# Fitting a minibinder to a TNase-like protein

How can a binder cover greasy side chains that lie among positive charges? That is the problem posed by this site on a TNase-like domain-containing protein from Desulfobulbaceae, where proline, leucine and tyrosine sit beside lysines and arginines across a loop and a helix. Every structure and outcome here is predicted, and none is measured.

Target sequence: MRVGAGGLVLLYLLAAPLSPALAWHAYVVKVLDGDSLRVKKGNRILEIRLYGIDAPEYGQSYGEQAKRFTRRLTYKKTVSLTSKDMDRYGRIVALVKSDGRLVSRELVREGLAWVYPKYCLEQPLCSSLKRLEYKARRARRGLWKAKNPVSPWKWKQRERSRGQNGRR

Starting binder, 68 residues: SELEDFLDSLFSLQVYVSRQRRFFSKRAAETGSPHAARIAELLSDLNDLIQEIIDETMELIEEEDAAQ

In silico complex, binder last:
């Protein structure tokens, strides 16, 4: 029986461009807000956006709390990143693990981020994050203490409208 | 509970619709097709409706819990 070199080569060739993204590691040099990091990999500085979630923006209610939470988990640590995409701003959209914990998940668990349905597409992860979001809402954690919480993407729309009418 | 099972189904459905919306948005950008663009728009509207159902289901669960 010959598991031939041809079979292995064919499997490698078919799998190479479609392989699951491998984890890579980088040192967190800055936390910009709850869902945005700046990391160093060798000589390179890379902008990271946390996959699948949207944390409150700068100036939005719970924005500072989300930033502090992400900073506690990641700042001045080497984290594991799994790249999922690149956004139109050149940021790497990634799953980020710190000390074995998925940062997106921990933010959602604590009511410090929304699951963003437009960009959370991976299963079973995104359904599980929606379930955690629901549990955080039921427990009135973090941003879910507000009677009518405003999503960061709706909040950004409101801020753009104010900017058009009365720029600061 | 039955309502929580329903929510889990809605969460899964929402992710599926989101994946299809992205697929058709990408196809529209690549081809310029007005049909692909319209489908992506309709799928975006469908996700909004699914979210409304999710929100109402959460309110219903809270209402029933408060009655106990």

Each design makes substitutions in the reference, the best binder so far.

## 1. R22H

Problem: Does R22H hurt predicted binding?

Solution: No, it helps, and becomes the reference. On binder helix 1, histidine keeps arginine's contact with target L121 but loses its salt bridge to target D85. Binder I61 also leaves target Y134. These losses do not explain the gain, though shedding positive charge may suit this basic site.

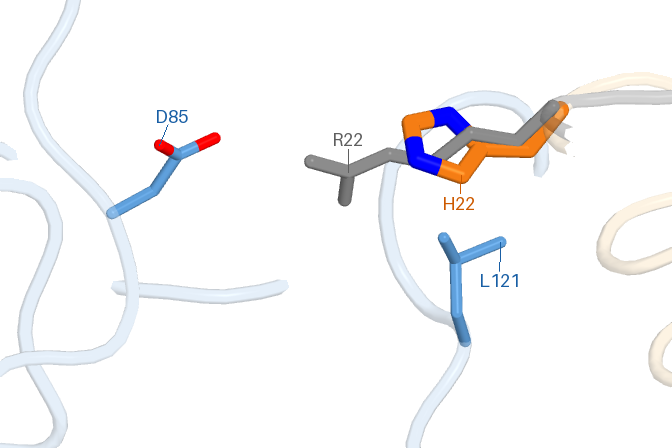
R22H is shown with the old side chain gray, the new one orange, and target D85 and L121 blue. In every panel, a dashed line is a polar contact in that particular model; the description keeps to bonds found in a majority of the models.

## 2. N47V

Problem: Is N47V expected to hold the target more firmly than the reference does?

Solution: Yes, and it is carried forward. On helix 2, asparagine only grazes target P117, whereas valine rests against target K118. Binder S44 gains a hydrogen bond to that lysine, and binder D48 a salt bridge. Valine may support the lysine's hydrocarbon stem, positioning its charged tip.

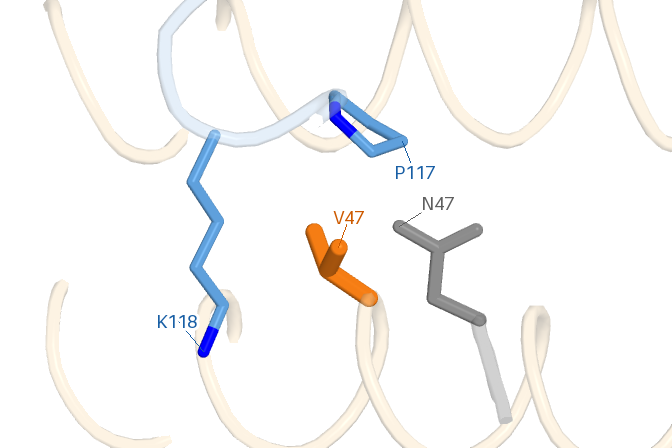
N47V is shown with target P117 and K118.

## 3. E52Q

Problem: What consequence does E52Q have for predicted binding?

Solution: Essentially none, so the reference stays. Neither side chain at this helix 2 position keeps contact with the target, which probably makes the charge dispensable.

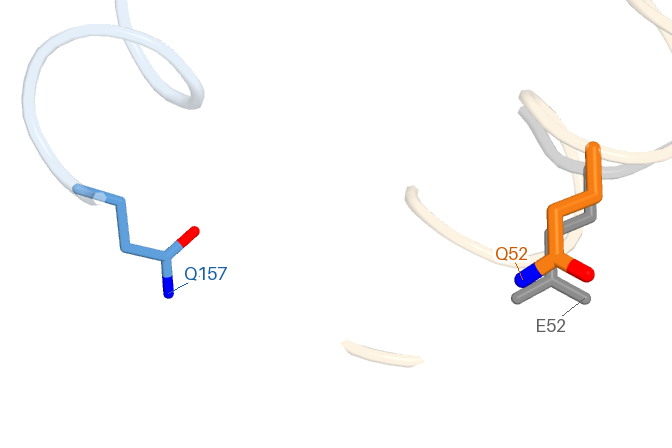
E52Q is shown with target Q157.

## 4. S12N+V47N+Q51I

Problem: Should S12N+V47N+Q51I count as a predicted gain in binding?

Solution: No, it is a large loss and is dropped. Binder N12, on helix 1, gains a hydrogen bond to target S127. On helix 2, however, N47 gives up valine's close fit against target K118, and I51 trades a hydrogen bond to target K130 for contact with P117. Undoing design 2 probably contributes, but the combination hides each substitution's share.

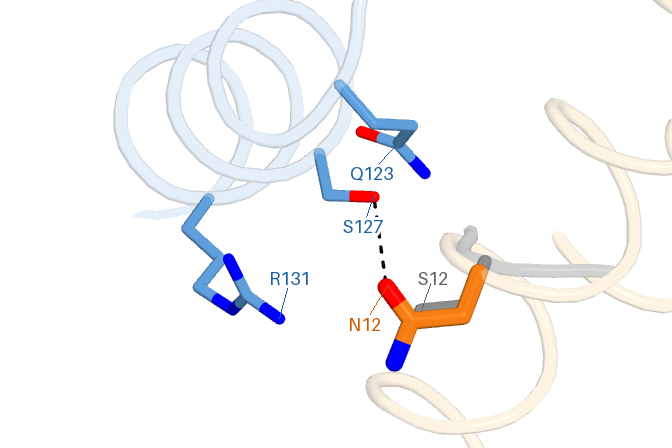
S12N is shown with target Q123, S127 and R131.

## 5. D48Y

Problem: Compare D48Y with the reference: which is predicted to bind more tightly?

Solution: The reference, which stays. Tyrosine reaches target W153 from helix 2 but sacrifices the salt bridge to target K118, and binder S44 and V47 lose their contacts too. The aromatic contact apparently cannot replace this arrangement around the lysine.

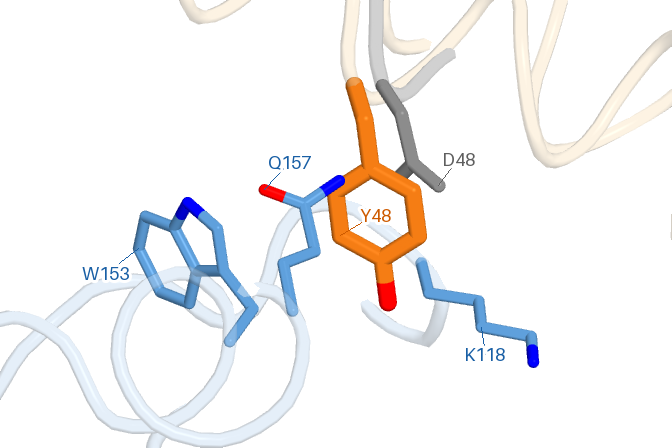
D48Y is shown with target K118, W153 and Q157.

## 6. S18W

Problem: Rank S18W against the reference: which has stronger computed binding?

Solution: The reference, by far. Serine on helix 1 hydrogen-bonds to the backbone of target P117. The tryptophan variant cannot be placed reliably, so its contacts are unknown. Plausibly, the bulky ring does not fit where a small hydroxyl does.

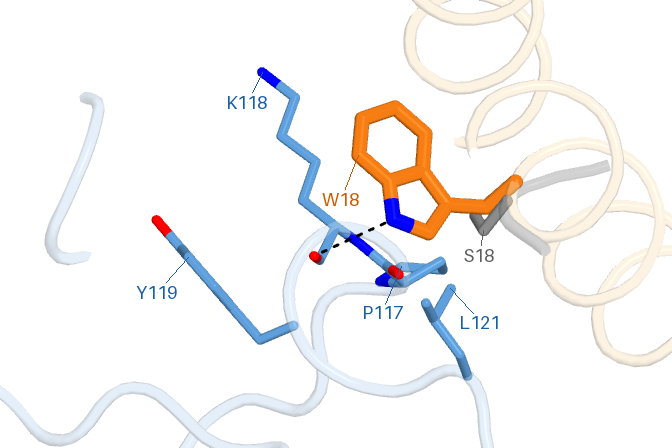
S18W is shown with target P117, K118, Y119 and L121.

## 7. Q51V

Problem: Does Q51V hurt predicted binding?

Solution: Yes, and it is set aside. Like isoleucine in design 4, valine touches target P117 but cannot make glutamine's hydrogen bond to target K130. Binder Q14 gains a hydrogen bond to the P117 backbone, apparently too little to compensate.

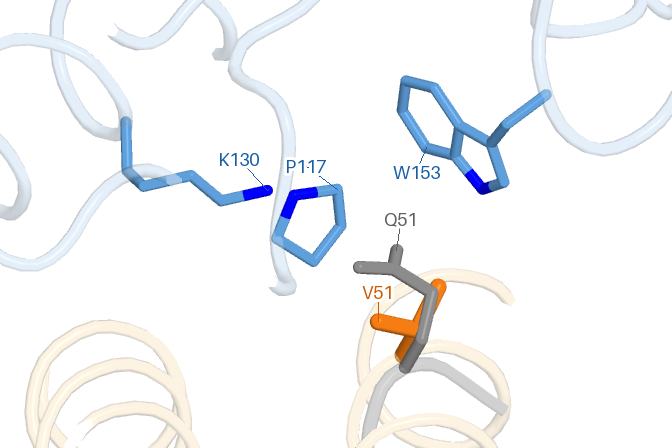
Q51V is shown with target P117, K130 and W153.

## 8. M58I

Problem: Is M58I expected to hold the target more firmly than the reference does?

Solution: Yes, and it becomes the reference. Both side chains lie against target Y134 and R137 from helix 2, while binder E62 now also leans on target R138. The stiffer, branched isoleucine may fill the same space with less loss of flexibility.

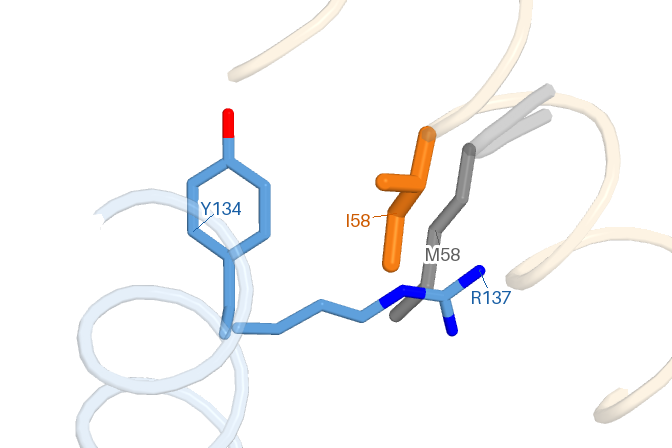
M58I is shown with target Y134 and R137.

## 9. R21K

Problem: What does R21K do to predicted binding?

Solution: It leaves it about the same, so the reference stays. Arginine on helix 1 only brushes target K118 and Y119, and lysine brushes K118. Keeping the charge at such a marginal contact seems to change little.

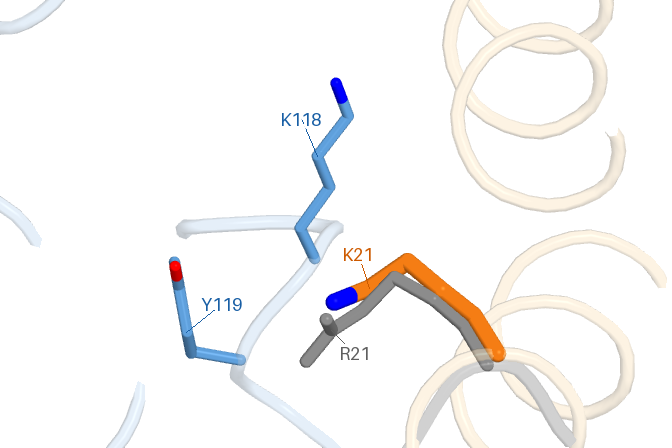
R21K is shown with target K118 and Y119.

## 10. E62W

Problem: Should E62W count as a predicted gain in binding?

Solution: No, it is a loss and is not kept. Tryptophan on helix 2 lies against target R138 and R140 but forfeits glutamate's salt bridges to them. Although binder I61 regains target Y134, charge pairing appears more valuable here than added surface.

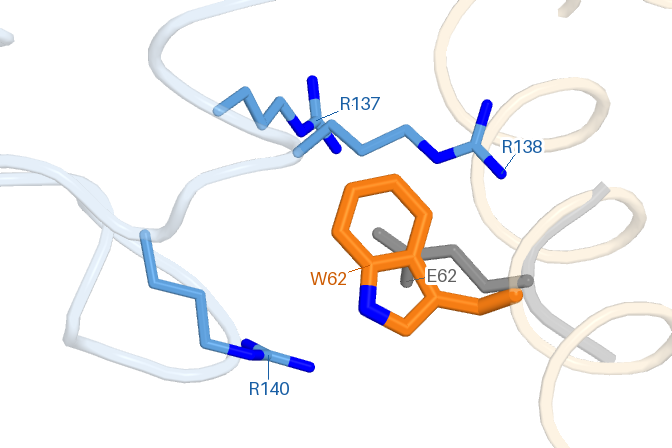
E62W is shown with target R137, R138 and R140.

## 11. V47A

Problem: Compare V47A with the reference: which is predicted to bind more tightly?

Solution: The reference, so valine stays. Alanine loses valine's contacts with target P117 and K118, and binder S44 and D48 release K118 too. This supports the idea that position 47 needs enough nonpolar bulk to steady the lysine.

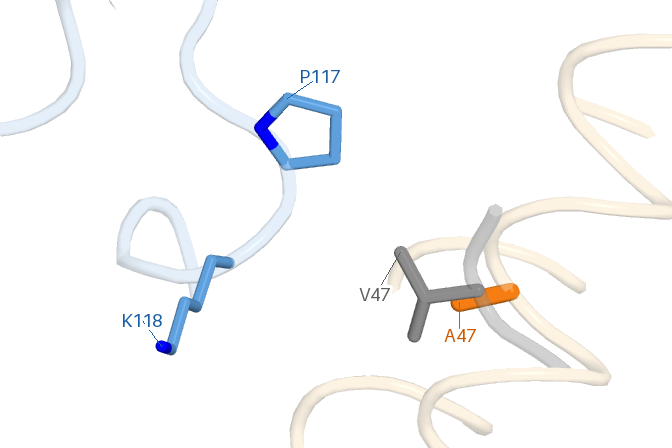
V47A is shown with target P117 and K118.

## 12. R21Q

Problem: Rank R21Q against the reference: which has stronger computed binding?

Solution: Neither; they look equivalent, and arginine stays. Glutamine, like arginine, only skims target K118. Together with design 9, this suggests that binder position 21 needs neither arginine's shape nor its charge.

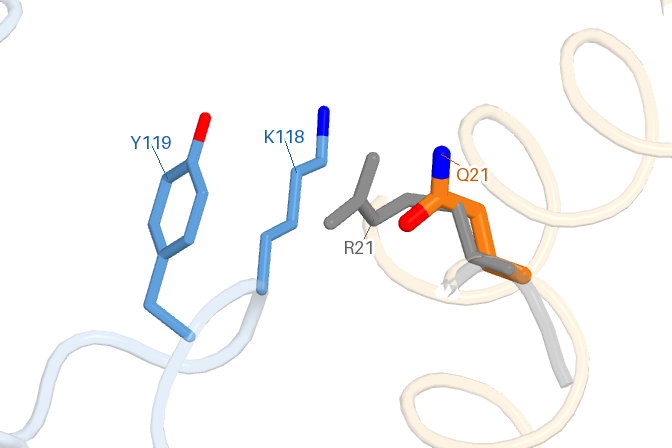
R21Q is shown with target K118 and Y119.

## 13. F11G+R19V+S44N

Problem: Does F11G+R19V+S44N hurt predicted binding?

Solution: Yes, severely, and it is dropped. On helix 1, glycine removes a ring nestled against target K130, R131 and Y134, and may loosen the helix. Binder V19 still touches target L121 but loses the hydrogen bond to its backbone, while binder N44 keeps the bond to target K118. The missing ring is the likeliest cause, though no design isolates it.

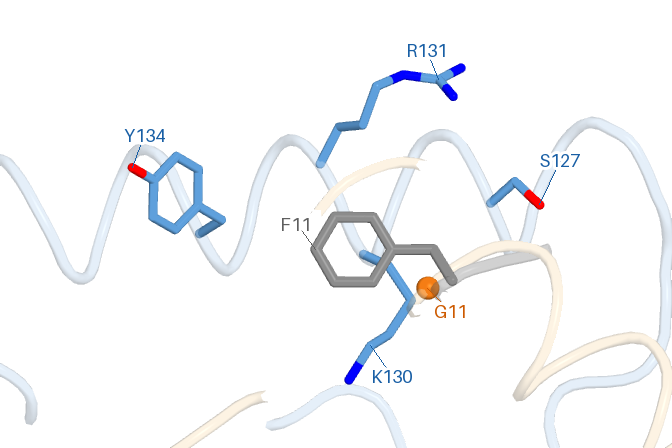
F11G is shown with target S127, K130, R131 and Y134.

## 14. D8F+S12D+R19Q

Problem: Is D8F+S12D+R19Q expected to hold the target more firmly than the reference does?

Solution: Yes, and all three helix 1 substitutions are carried forward. Binder F8 covers target R131 and Y134, where aspartate scarcely reaches R131. Binder D12 turns a glancing contact with target S127 into a hydrogen bond, and Q19 preserves arginine's contacts with target L121 without the positive charge. Any of these could contribute.

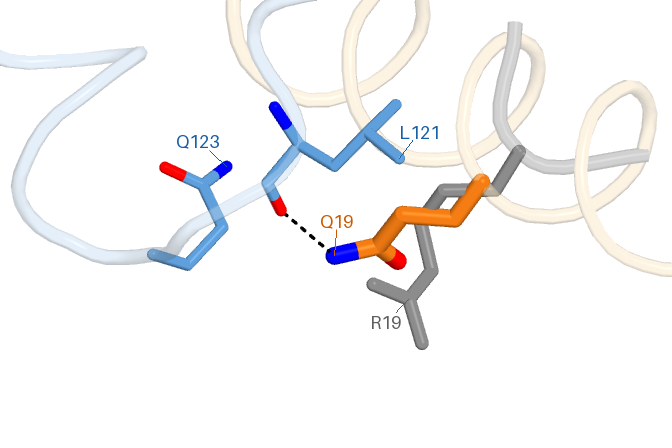
R19Q is shown with target L121 and Q123.

## 15. V47I

Problem: What consequence does V47I have for predicted binding?

Solution: Essentially none, so valine remains. Isoleucine meets the same target residues, P117 and K118, suggesting that valine already supplies enough bulk.

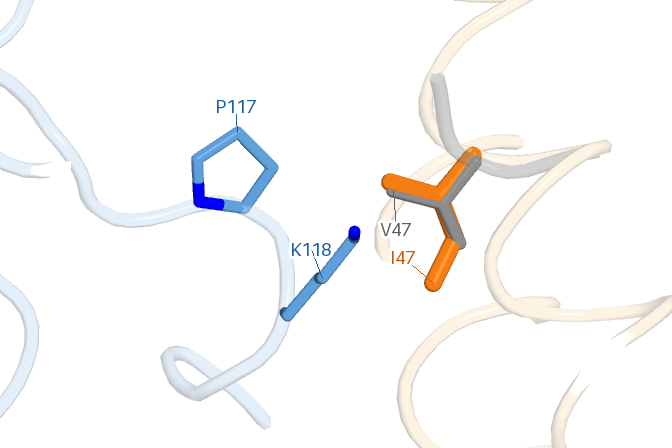
V47I is shown with target P117 and K118.

## 16. V15E+I58V+E59L

Problem: Should V15E+I58V+E59L count as a predicted gain in binding?

Solution: No, it loses heavily and is discarded. On helix 1, E15 hydrogen-bonds to target Q123 but abandons valine's contacts with target L121 and C126. On helix 2, V58 keeps isoleucine's partners, while L59 loses a salt bridge to target R137. Binder D12 and Q14 also lose hydrogen bonds. Both the charge in a greasy patch and the broken salt bridge are plausible causes.

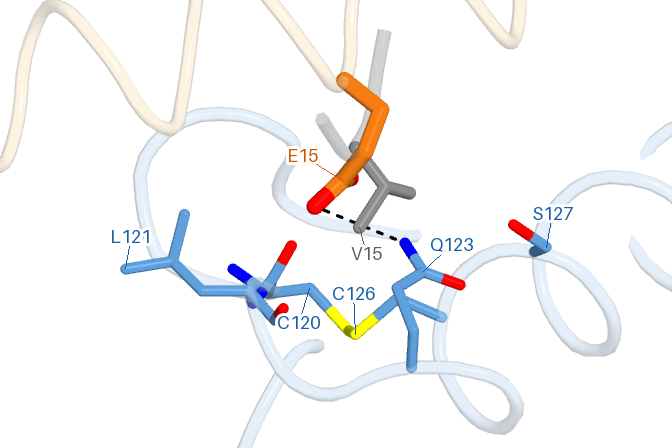
V15E is shown with target L121, Q123 and C126.

## 17. S44Y

Problem: Compare S44Y with the reference: which is predicted to bind more tightly?

Solution: Neither, so serine stays. Tyrosine on helix 2 keeps the hydrogen bond to target K118 and also lies against it, but the extra contact brings no evident benefit.

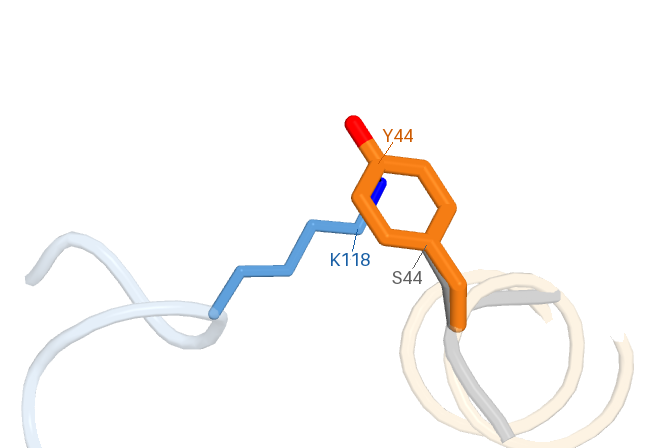
S44Y is shown with target K118.

## 18. A37R

Problem: Rank A37R against the reference: which has stronger computed binding?

Solution: They look equivalent, and the reference stands. Neither residue engages the target steadily, so this helix 2 position is probably too remote to matter.

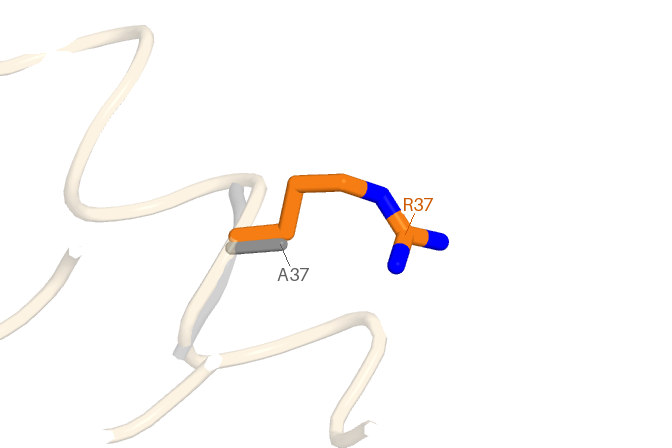
A37R is shown with no target residue close enough to draw.

## What the predictions favor

The best design is design 14, which carries D8F+S12D+R19Q+R22H+N47V+M58I and is predicted to bind far better than the start.

Final sequence: SELEDFLFSLFDLQVYVSQQRHFFSKRAAETGSPHAARIAELLSDLVDLIQEIIDETIELIEEEDAAQ

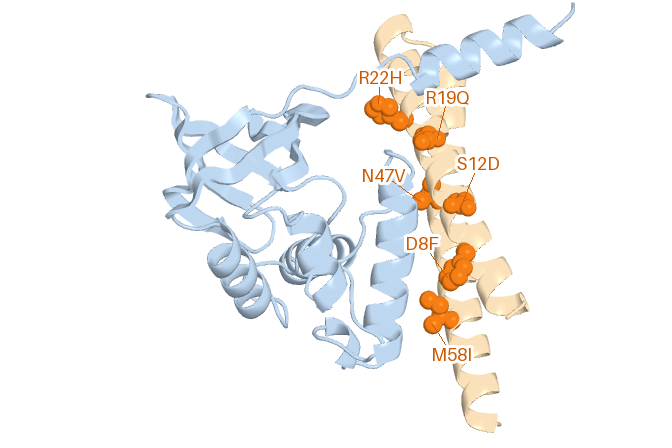
The final complex shows the target pale blue, the binder pale orange, and side chains changed from the start as orange spheres.

The predictions favor a nonpolar center. Aromatic binder residues F8 and F11 join L7 and branched I58 around target Y134, while compact V15 meets target L121 and C126.

Along the target loop, they favor a small hydrogen-bond donor at binder position 18, and valine or isoleucine at 47 beside acidic D48, which pairs with target K118. Binder D12, Q14, Q19 and S44 supply further hydrogen bonds. Histidine is preferred to arginine at 22, and glutamine to valine at 51. Acidic binder residues E4, D55, E59, E62 and D65 complement the target's R137, R138 and R140.

Binder positions 21, 37, 44 and 52 tolerate the single substitutions tried. The predictions discourage great bulk at 18, alanine or asparagine at 47, and aromatic rings in place of the acids at 48 and 62. Less certainly, because the evidence comes from combinations, they also discourage glycine at 11, a negative charge at 15 and losing the acid at 59.